A protein surface that mixes hydrocarbon with charge sets a partner two tasks: to cover the nonpolar groups, and to compensate the polar ones for any water they lose. This site on a GAF domain protein from Pacificibacter marinus posed both, with leucines, a methionine and prolines lying among histidines, aspartates, arginines and a lysine.

The target sequence was: MFEVNDPDVVALVGAVRDAVQSSGVVVWVSKPGGLHIVAHSGKPVQRPLDRVLQPRHTIGHLVTDMDRMLVCDDTLSHPLLAKSGAVREMGIMAYIGVPFHVGQAAVGGISAVHQHARRWDEADITCVKEAARRLSDLAQKALG

The starting design, a helical minibinder of 84 residues, was: SEDEKDAKELLKIVEKAAKQNLSSEEKIEIAMAAYVILDWYGDVLDKKSLKKLKKAIKKLLSKTNDAWFIKFYKKMLKRIKELE

In silico complex, binder last:
């Protein structure tokens, strides 16, 4: 699908982080064995090249498997998300996650994450949704 | 364990919700909770809990005509079958 640090994906995560002013933006692909981080900007993931996250206790795996956007202004107040590794270990306090597709299949996603609870406004949500659409286009082209 | 305790607490919530009329927001939250029991805690569920979860999901599935919920609950039932 995408290579780690694909330059188009790297540019996209940077642009989204700037536009949304979040502490981090992450793109992942769902593969056997877990979530593979393709690119990120900011926190929480700084720079592991082999970035496989276990599907348990991750928000991204939930987003991908639901094939449904998840928007949470305050993860500590959410009864499910508060117990996740993303919150307890990485300190993600606000989250938008949007899946992207190849054909009908959700194959990965993009998230904006923040280190404090915050309100995600319509512009923030639209920005991440448009980035997911762009990722779907890029993913389709990468497969030929 | 703490994971077993968390899973059983979620299961009680899902079982109770399966017997109630839920708002649109509650339907999404309960579907997520049912999935989290399988996805995050599937390896610590005993057979009794798995049977209870399966029964609750079948009830929730029977109550909806929405394509997204039908697809998601059927995905969960398939995953439960693999754990059995």
């Amino acid at each position: 699908m995408f290579e780690v640090n694909d330059p188009d994906v790297v540019a996209l995560v940077g642009a989204v982080r700037d536009a949304v002013q979040s502490s981090g933006v992450v793109v992942w692909v769902s593969k056997p064995g877990g979530l593979h981080i393709v690119a990120h900007s900011g926190k929480p993931v700084q720079r592991p090249l082999d970035r496989v996250l276990q599907p348990r206790h991750t928000i991204g795996h939930l987003v991908t498997d639901m094939d449904r956007m998840l928007v949470c202004d305050d993860t500590l107040s959410h009864p499910l998300l508060a117990k996740s590794g993303a919150v307890r270990e990485m300190g993600i306090m606000a989250y938008i996650g949007v899946p992207f597709h190849v054909g009908q299949a959700a194959v990965g996603g993009i998230s904006a994450v923040h280190q404090h609870a915050r309100r995600w406004d319509e512009a923030d949500i639209t920005c991440v949704k448009e980035a997911a659409r762009r990722l779907s286009d890029l993913a389709q082209k990468a497969l030929g | 364990s703490e994971d077993e305790k968390d899973a059983k607490e979620l299961l009680k919530i899902v079982e109770k919700a399966a017997k109630q009329n839920l708002s649109s927001e509650e339907k999404i939250e309960i579907a997520m909770a049912a999935y989290v029991i399988l996805d995050w805690y599937g390896d610590v569920l005993d057979k009794k809990s798995l049977k209870k979860l399966k029964k609750a999901i079948k009830k929730l599935l029977s109550k909806t005509n929405d394509a997204w919920f039908i697809k998601f609950y059927k995905k969960m039932l398939k995953r439960i079958k693999e754990l059995e």

All structures were computed, and every verdict on binding was a prediction from a modelled interface, with nothing measured. Each mutant was made from, and compared with, the best binder so far, called the template.

The first mutant was V36I/F72Q. Val36, in binder helix 2, only grazed target Leu62 and Leu80, while Phe72, in helix 4, rested on target Met66. Predicted affinity was higher, and the mutant became the template. Ile36 settled against both leucines, and Gln72 kept the Met66 contact while adding a hydrogen bond to its backbone. An extra carbon may have filled a gap, though the new polar contact could equally have contributed.

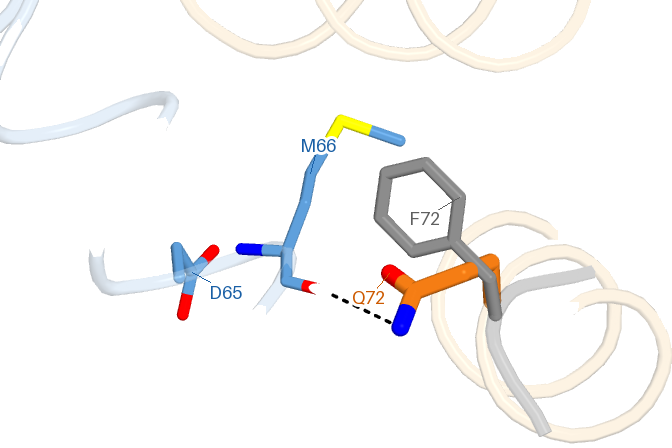
F72Q beside target Asp65 and Met66, with the old side chain gray, the new one orange and target residues blue. Here and below, any dashes link polar atoms that lie close in one sampled model; a bond that most other predictions lack is treated as absent in the text.

A31S/Q72L altered Ala31 in helix 2, which scarcely reached target Met66, and the glutamine bonded to that residue's backbone. The modelled interaction became much weaker. Ser31 remained marginal, and Leu72 touched Met66 without a hydrogen bond. Binder Glu29 and Tyr35 also lost their bonds to target His78 and His61, respectively. Removing the amide was a plausible cost, but so was introducing serine, which favors helices less than alanine does.

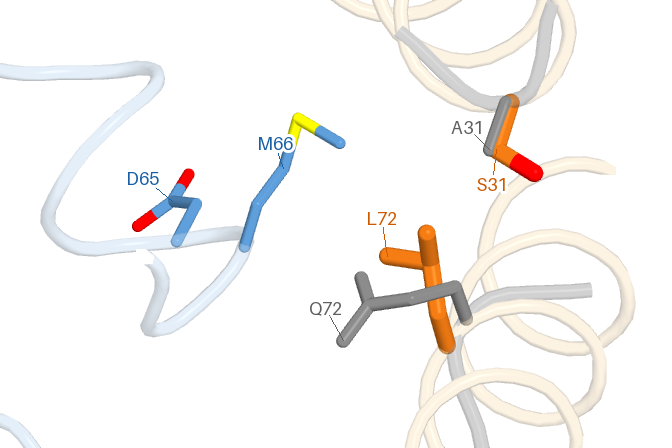
Q72L and A31S near target Asp65 and Met66.

In helix 1, A7L/L10I replaced an alanine with no lasting target contact and a leucine that now only brushed target Leu80. This mutant was predicted to bind better and was carried forward. Ile10 lay against target Leu80 and Lys83, and binder Asp6 gained a salt bridge to target Arg88. The differently branched isoleucine probably fitted better, although Leu7, still without a steady contact, might have helped indirectly.

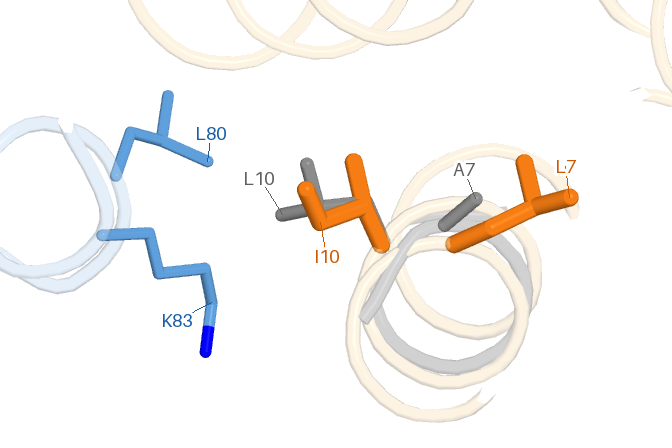
L10I and A7L with target Leu80 and Lys83.

I28V/W40E/Y41F changed three residues of helix 2. Ile28 touched target Arg68; Trp40 lay on target Arg56 and Ser84, with a backbone hydrogen bond to Arg56; and Tyr41 skimmed target Arg56 and Lys83. Predicted affinity was lower. Val28 still met Arg68, Glu40 exchanged the tryptophan's contacts for a hydrogen bond to target His61, and Phe41 had no steady partner. The new bond may not have repaid the combined losses in this setting.

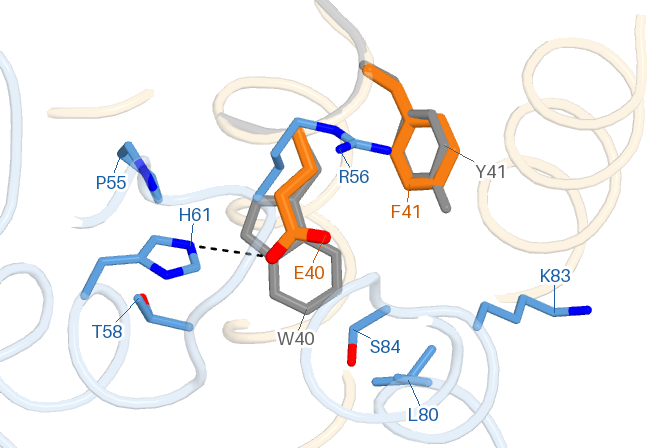
W40E and Y41F with target residues including Arg56, His61, Lys83 and Ser84.

D6T/I36F removed the aspartate paired with target Lys83 and Arg88 and enlarged the residue lying on target Leu62 and Leu80. The mutant was predicted to bind far worse. Thr6 touched Lys83 but could form neither salt bridge. Phe36 reached both leucines, while binder Met32 lost them, suggesting that the ring crowded out a neighbor in addition to any cost of the missing charge.

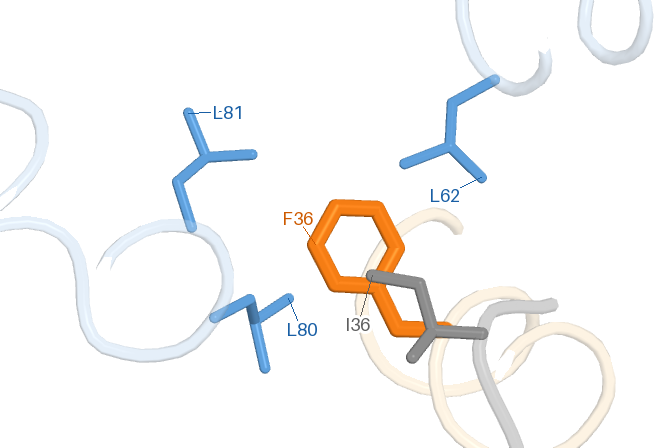
I36F among target Leu62, Leu80 and Leu81.

With E9R/E29N/W40S, the contacts at stake were Glu9's salt bridge to target Lys83, Glu29's hydrogen bond to target His78, and Trp40's cover of target Arg56 and Ser84. Predicted affinity fell sharply. Asn29 preserved its bond, but Ser40 kept only the backbone link to Arg56. Arg9 bonded to the backbone of target Pro79 while bringing positive charge close to Lys83. Repulsion and lost packing probably both counted.

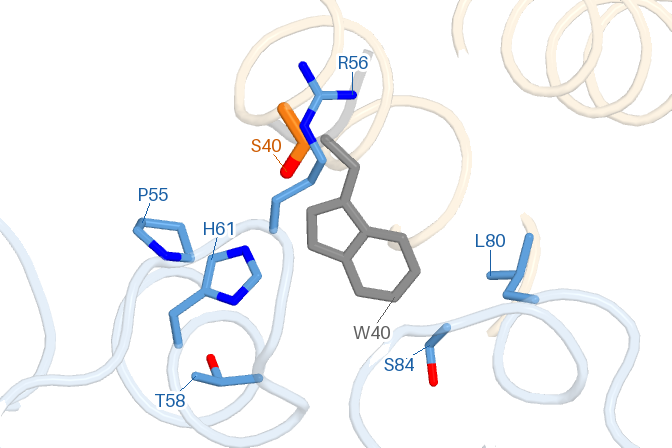
W40S with target residues including Arg56, His61 and Ser84.

D3R/Y35F/Y41T replaced Asp3 in helix 1, which paired with target Arg56, and two binder tyrosines. Tyr41 was peripheral, whereas Tyr35 in helix 2 hydrogen-bonded to target His61 and Asp65 and also touched Leu62 and Met66. A much weaker modelled interaction resulted. Arg3 now faced a like charge, and Phe35 lay on Asp65 and Met66 without either hydrogen bond. The charge reversal and the missing hydroxyl were both credible causes.

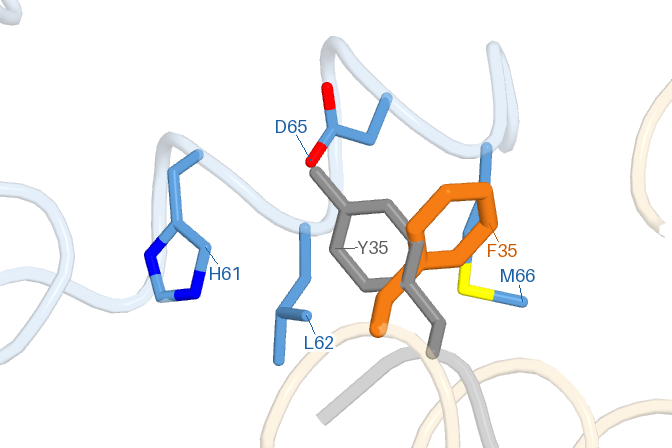
Y35F beside target His61, Leu62, Asp65 and Met66.

D6Q/Y41W neutralized the partner of target Lys83 and Arg88 and enlarged the tyrosine at the fringe of target Arg56 and Lys83. Binding was predicted to be far worse. Trp41 reached Lys83, but Gln6 made only glancing contacts, and the salt bridges of binder Asp3 and Glu9 disappeared too. This pattern suggested that Asp6 helped hold helix 1 against the target's basic residues, although the bulky indole could also have displaced it.

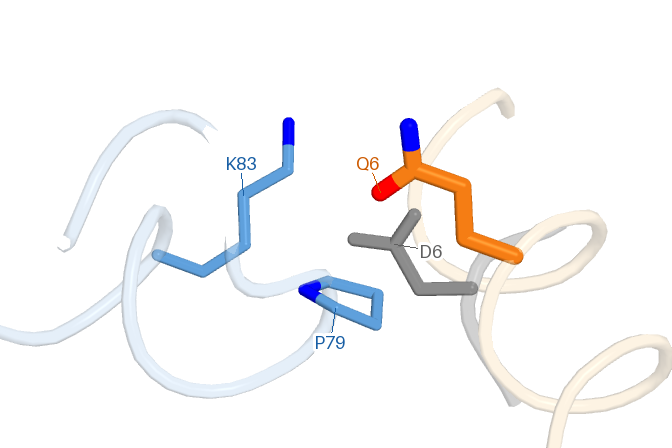
D6Q near target Pro79 and Lys83, with the old binder laid onto the new pose.

In helix 2, E29M/A33K changed the glutamate bonded to target His78 and the alanine resting on target Leu80. Predicted affinity was much lower. Met29 touched His78 without the hydrogen bond, and Lys33 still met Leu80, but binder Met32 no longer did. A long, charged side chain was probably ill suited to a place beside leucine that a methyl group had filled.

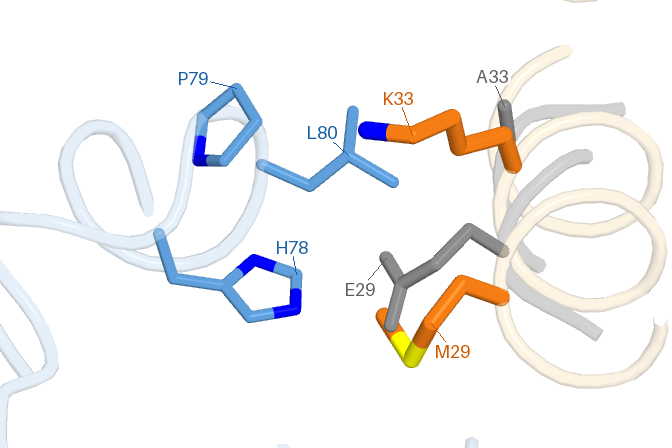
E29M and A33K with target His78, Pro79 and Leu80.

E9L/Y35R replaced the glutamate paired with target Lys83 and the tyrosine bridging target His61 and Asp65. The modelled interaction weakened greatly. Leu9 found no steady partner; Arg35 formed a salt bridge with Asp65 and stayed on target Met66, but gave up His61 and Leu62. One new ion pair apparently could not offset these losses and the reshuffling of salt bridges along helix 1.

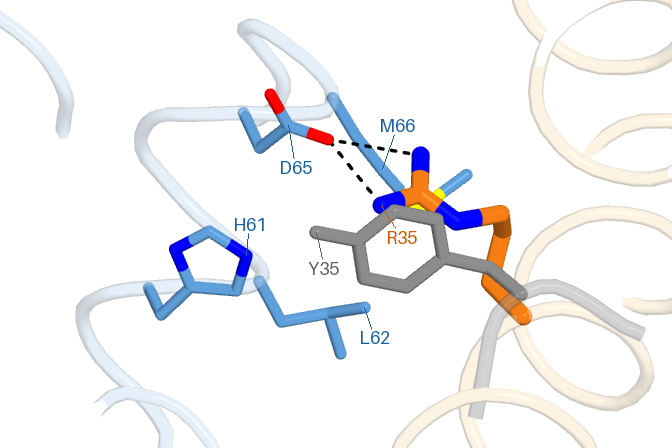
Y35R beside target His61, Leu62, Asp65 and Met66.

E29F/D39T/W40E lay wholly within helix 2. Glu29 bonded to target His78, Asp39 bonded to target His61 while close to the like charge of target Asp65, and Trp40 covered target Arg56 and Ser84. The mutant was predicted to bind better and became the template. Phe29 spread over target His78, Pro79 and Leu80. Thr39 and Glu40 each touched and hydrogen-bonded to His61, and Glu40 also lay against Arg56. Broader nonpolar contact and relief of repulsion were likely reasons. Since W40E had earlier appeared in a mutant predicted to bind worse, its own contribution remained uncertain.

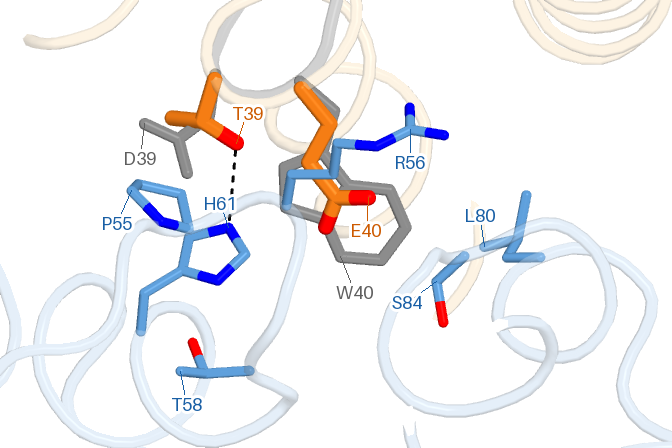
W40E and D39T with target residues including Arg56, Thr58 and His61.

E2Q/I28V neutralized Glu2 in helix 1, barely within reach of target Arg88, and shortened the isoleucine on target Arg68. Predicted affinity was essentially unchanged, and the template was retained. Both new residues behaved like the old ones, though binder Glu40 lost its hydrogen bond to target His61. Neither mutated position seemed sensitive to so modest a change.

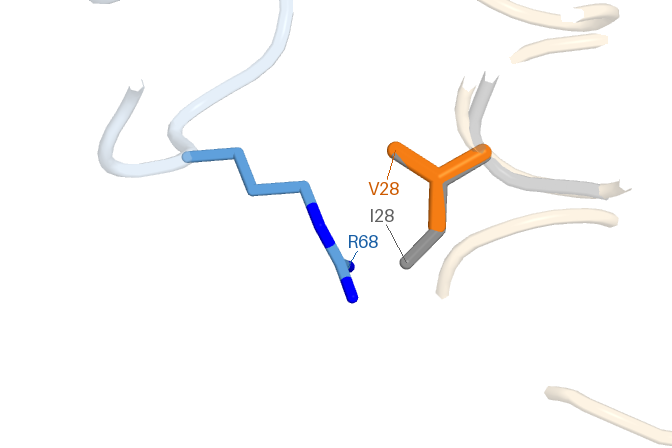
I28V beside target Arg68.

E9Y/W68Q altered the glutamate paired with target Lys83 and a helix 4 tryptophan that lay on target Met66 and Arg68, bonding to the Met66 backbone. The mutant was predicted to bind worse. Tyr9 touched Lys83 without an ion pair, and Gln68 made no lasting contact. Glutamine can donate a hydrogen bond, but here it presumably lacked the indole's reach and surface; the lost salt bridge may have mattered as well.

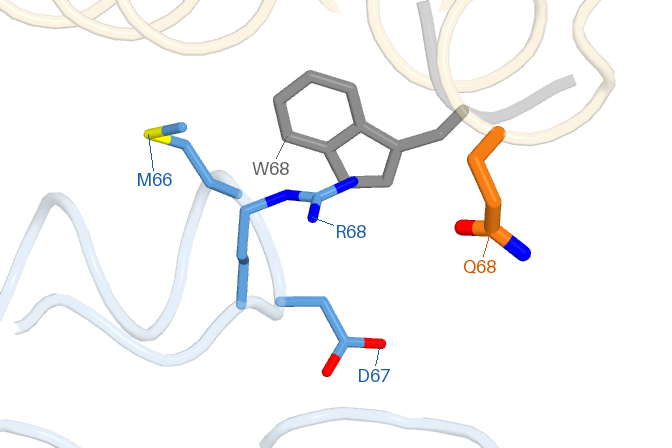
W68Q with target Met66, Asp67 and Arg68.

E9W/E40Q removed two carboxylates, one paired with target Lys83 and the other lying against target Arg56 and His61. Predicted affinity dropped steeply. Trp9 rested on target Pro79 and Lys83, and Gln40 retained only the hydrogen bond to His61. Binder Asp3 and Asp6 also lost their bridges to target Arg56 and Arg88. Aromatic surface appeared a poor substitute for negative charge beside these basic residues.

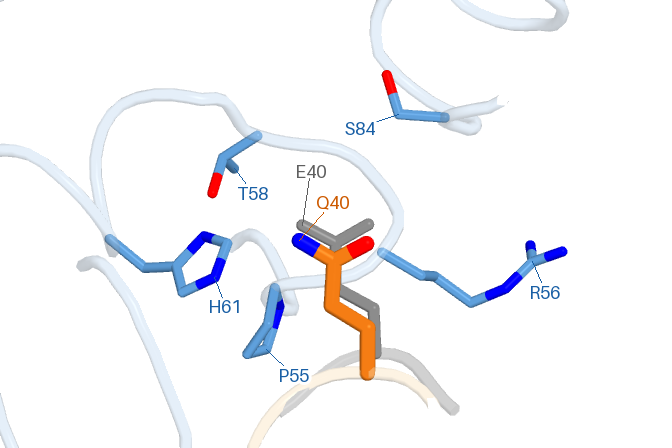
E40Q with target residues including Arg56 and His61.

I10P/F29Y/I36T changed three residues that converged on target Leu80, with Ile10 also meeting target Lys83, Phe29 meeting His78 and Pro79, and Ile36 meeting Leu62. The modelled interaction became far weaker. Pro10 and Thr36 kept only Leu80, while Tyr29 shifted to touch target Leu70, Cys72 and His78 and bond to the Val71 backbone. Proline may have distorted helix 1, and the two new hydroxyls may have unsettled the nonpolar cluster.

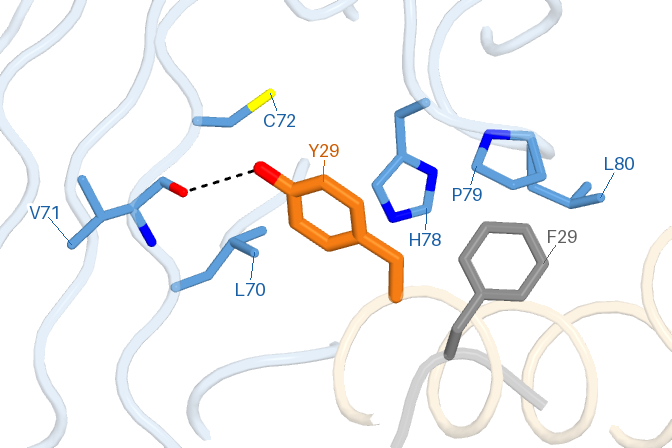
F29Y among target Leu70, Val71, Cys72, His78, Pro79 and Leu80.

F29W/M32L enlarged the ring on target His78, Pro79 and Leu80 and replaced the helix 2 methionine spanning target Leu62, Leu70 and Leu80. Binding was predicted to be much worse. Trp29 gained target Cys72 and Leu81 but left Pro79, Leu32 traded Leu80 for target Met66, and binder Thr39 lost target His61. Packing remained extensive, so the contacts did not readily explain the size of the decline.

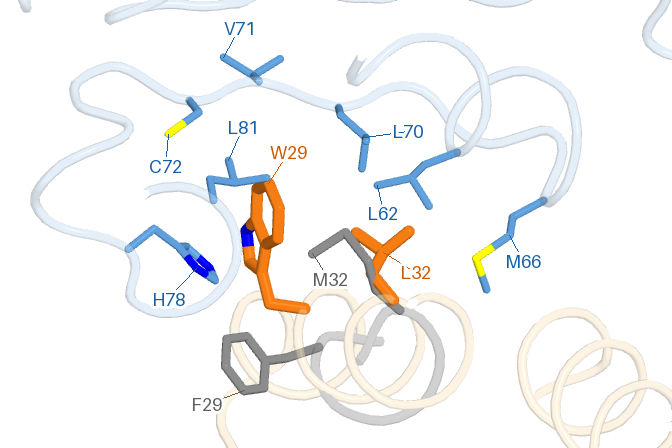
F29W and M32L with target residues including Leu62, Met66, Leu70 and His78.

I10L/Q72N changed the isoleucine on target Leu80 and Lys83 and shortened the glutamine, which in this template touched target Met66 without its earlier hydrogen bond. Predicted affinity stayed about the same, and neither mutation was kept. Leu10 only brushed Leu80, whereas Asn72 bonded to the Met66 backbone and binder Trp68 gained a bond to the backbone of target Asp67. Gains on helix 4 may have balanced losses elsewhere.

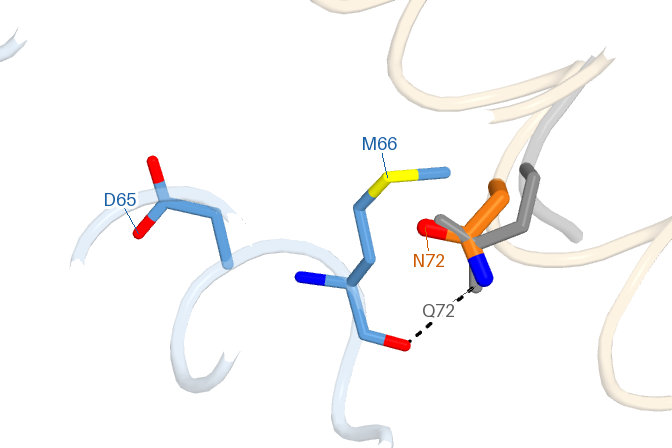
Q72N beside target Asp65 and Met66.

The best design overall thus carried A7L/L10I/E29F/V36I/D39T/W40E/F72Q. It was predicted to bind far better than the starting design, and its interface was modelled with confidence.

Its sequence was: SEDEKDLKEILKIVEKAAKQNLSSEEKIFIAMAAYIILTEYGDVLDKKSLKKLKKAIKKLLSKTNDAWFIKQYKKMLKRIKELE

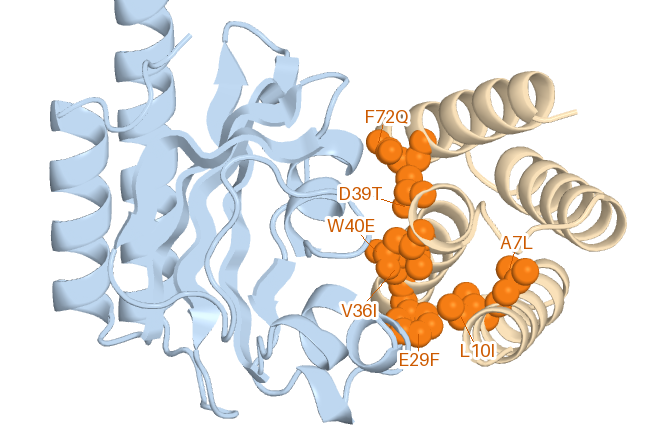
The whole final complex, with the target pale blue, the binder pale orange and side chains that differ from the start as orange spheres.

The predictions favored a closely fitted nonpolar center, with binder Ile10, Phe29, Met32, Ala33 and Ile36 gathered around target Leu80 and extending to Leu62, Leu70 and Pro79. Beside it they favored acids on helix 1: Asp3 for target Arg56, Asp6 for target Lys83 and Arg88, and Glu9 for Lys83. Other positions combined packing with hydrogen bonding, namely binder Tyr35 at target Asp65, binder Thr39 and Glu40 at target His61, and binder Trp68 at target Met66. An amide seemed to suit binder position 72, and either isoleucine or valine appeared adequate at 28.

Because mutations always came in groups, these preferences remained inferences. The predictions went against mutants that removed or reversed the binder's charges at 3, 6 or 9, replaced Tyr35 or Trp68, or brought proline, lysine, hydroxyl groups or overly large rings into the nonpolar center. They favored side chains that filled the space around the target's leucines while leaving neighboring contacts and the surrounding salt bridges in place.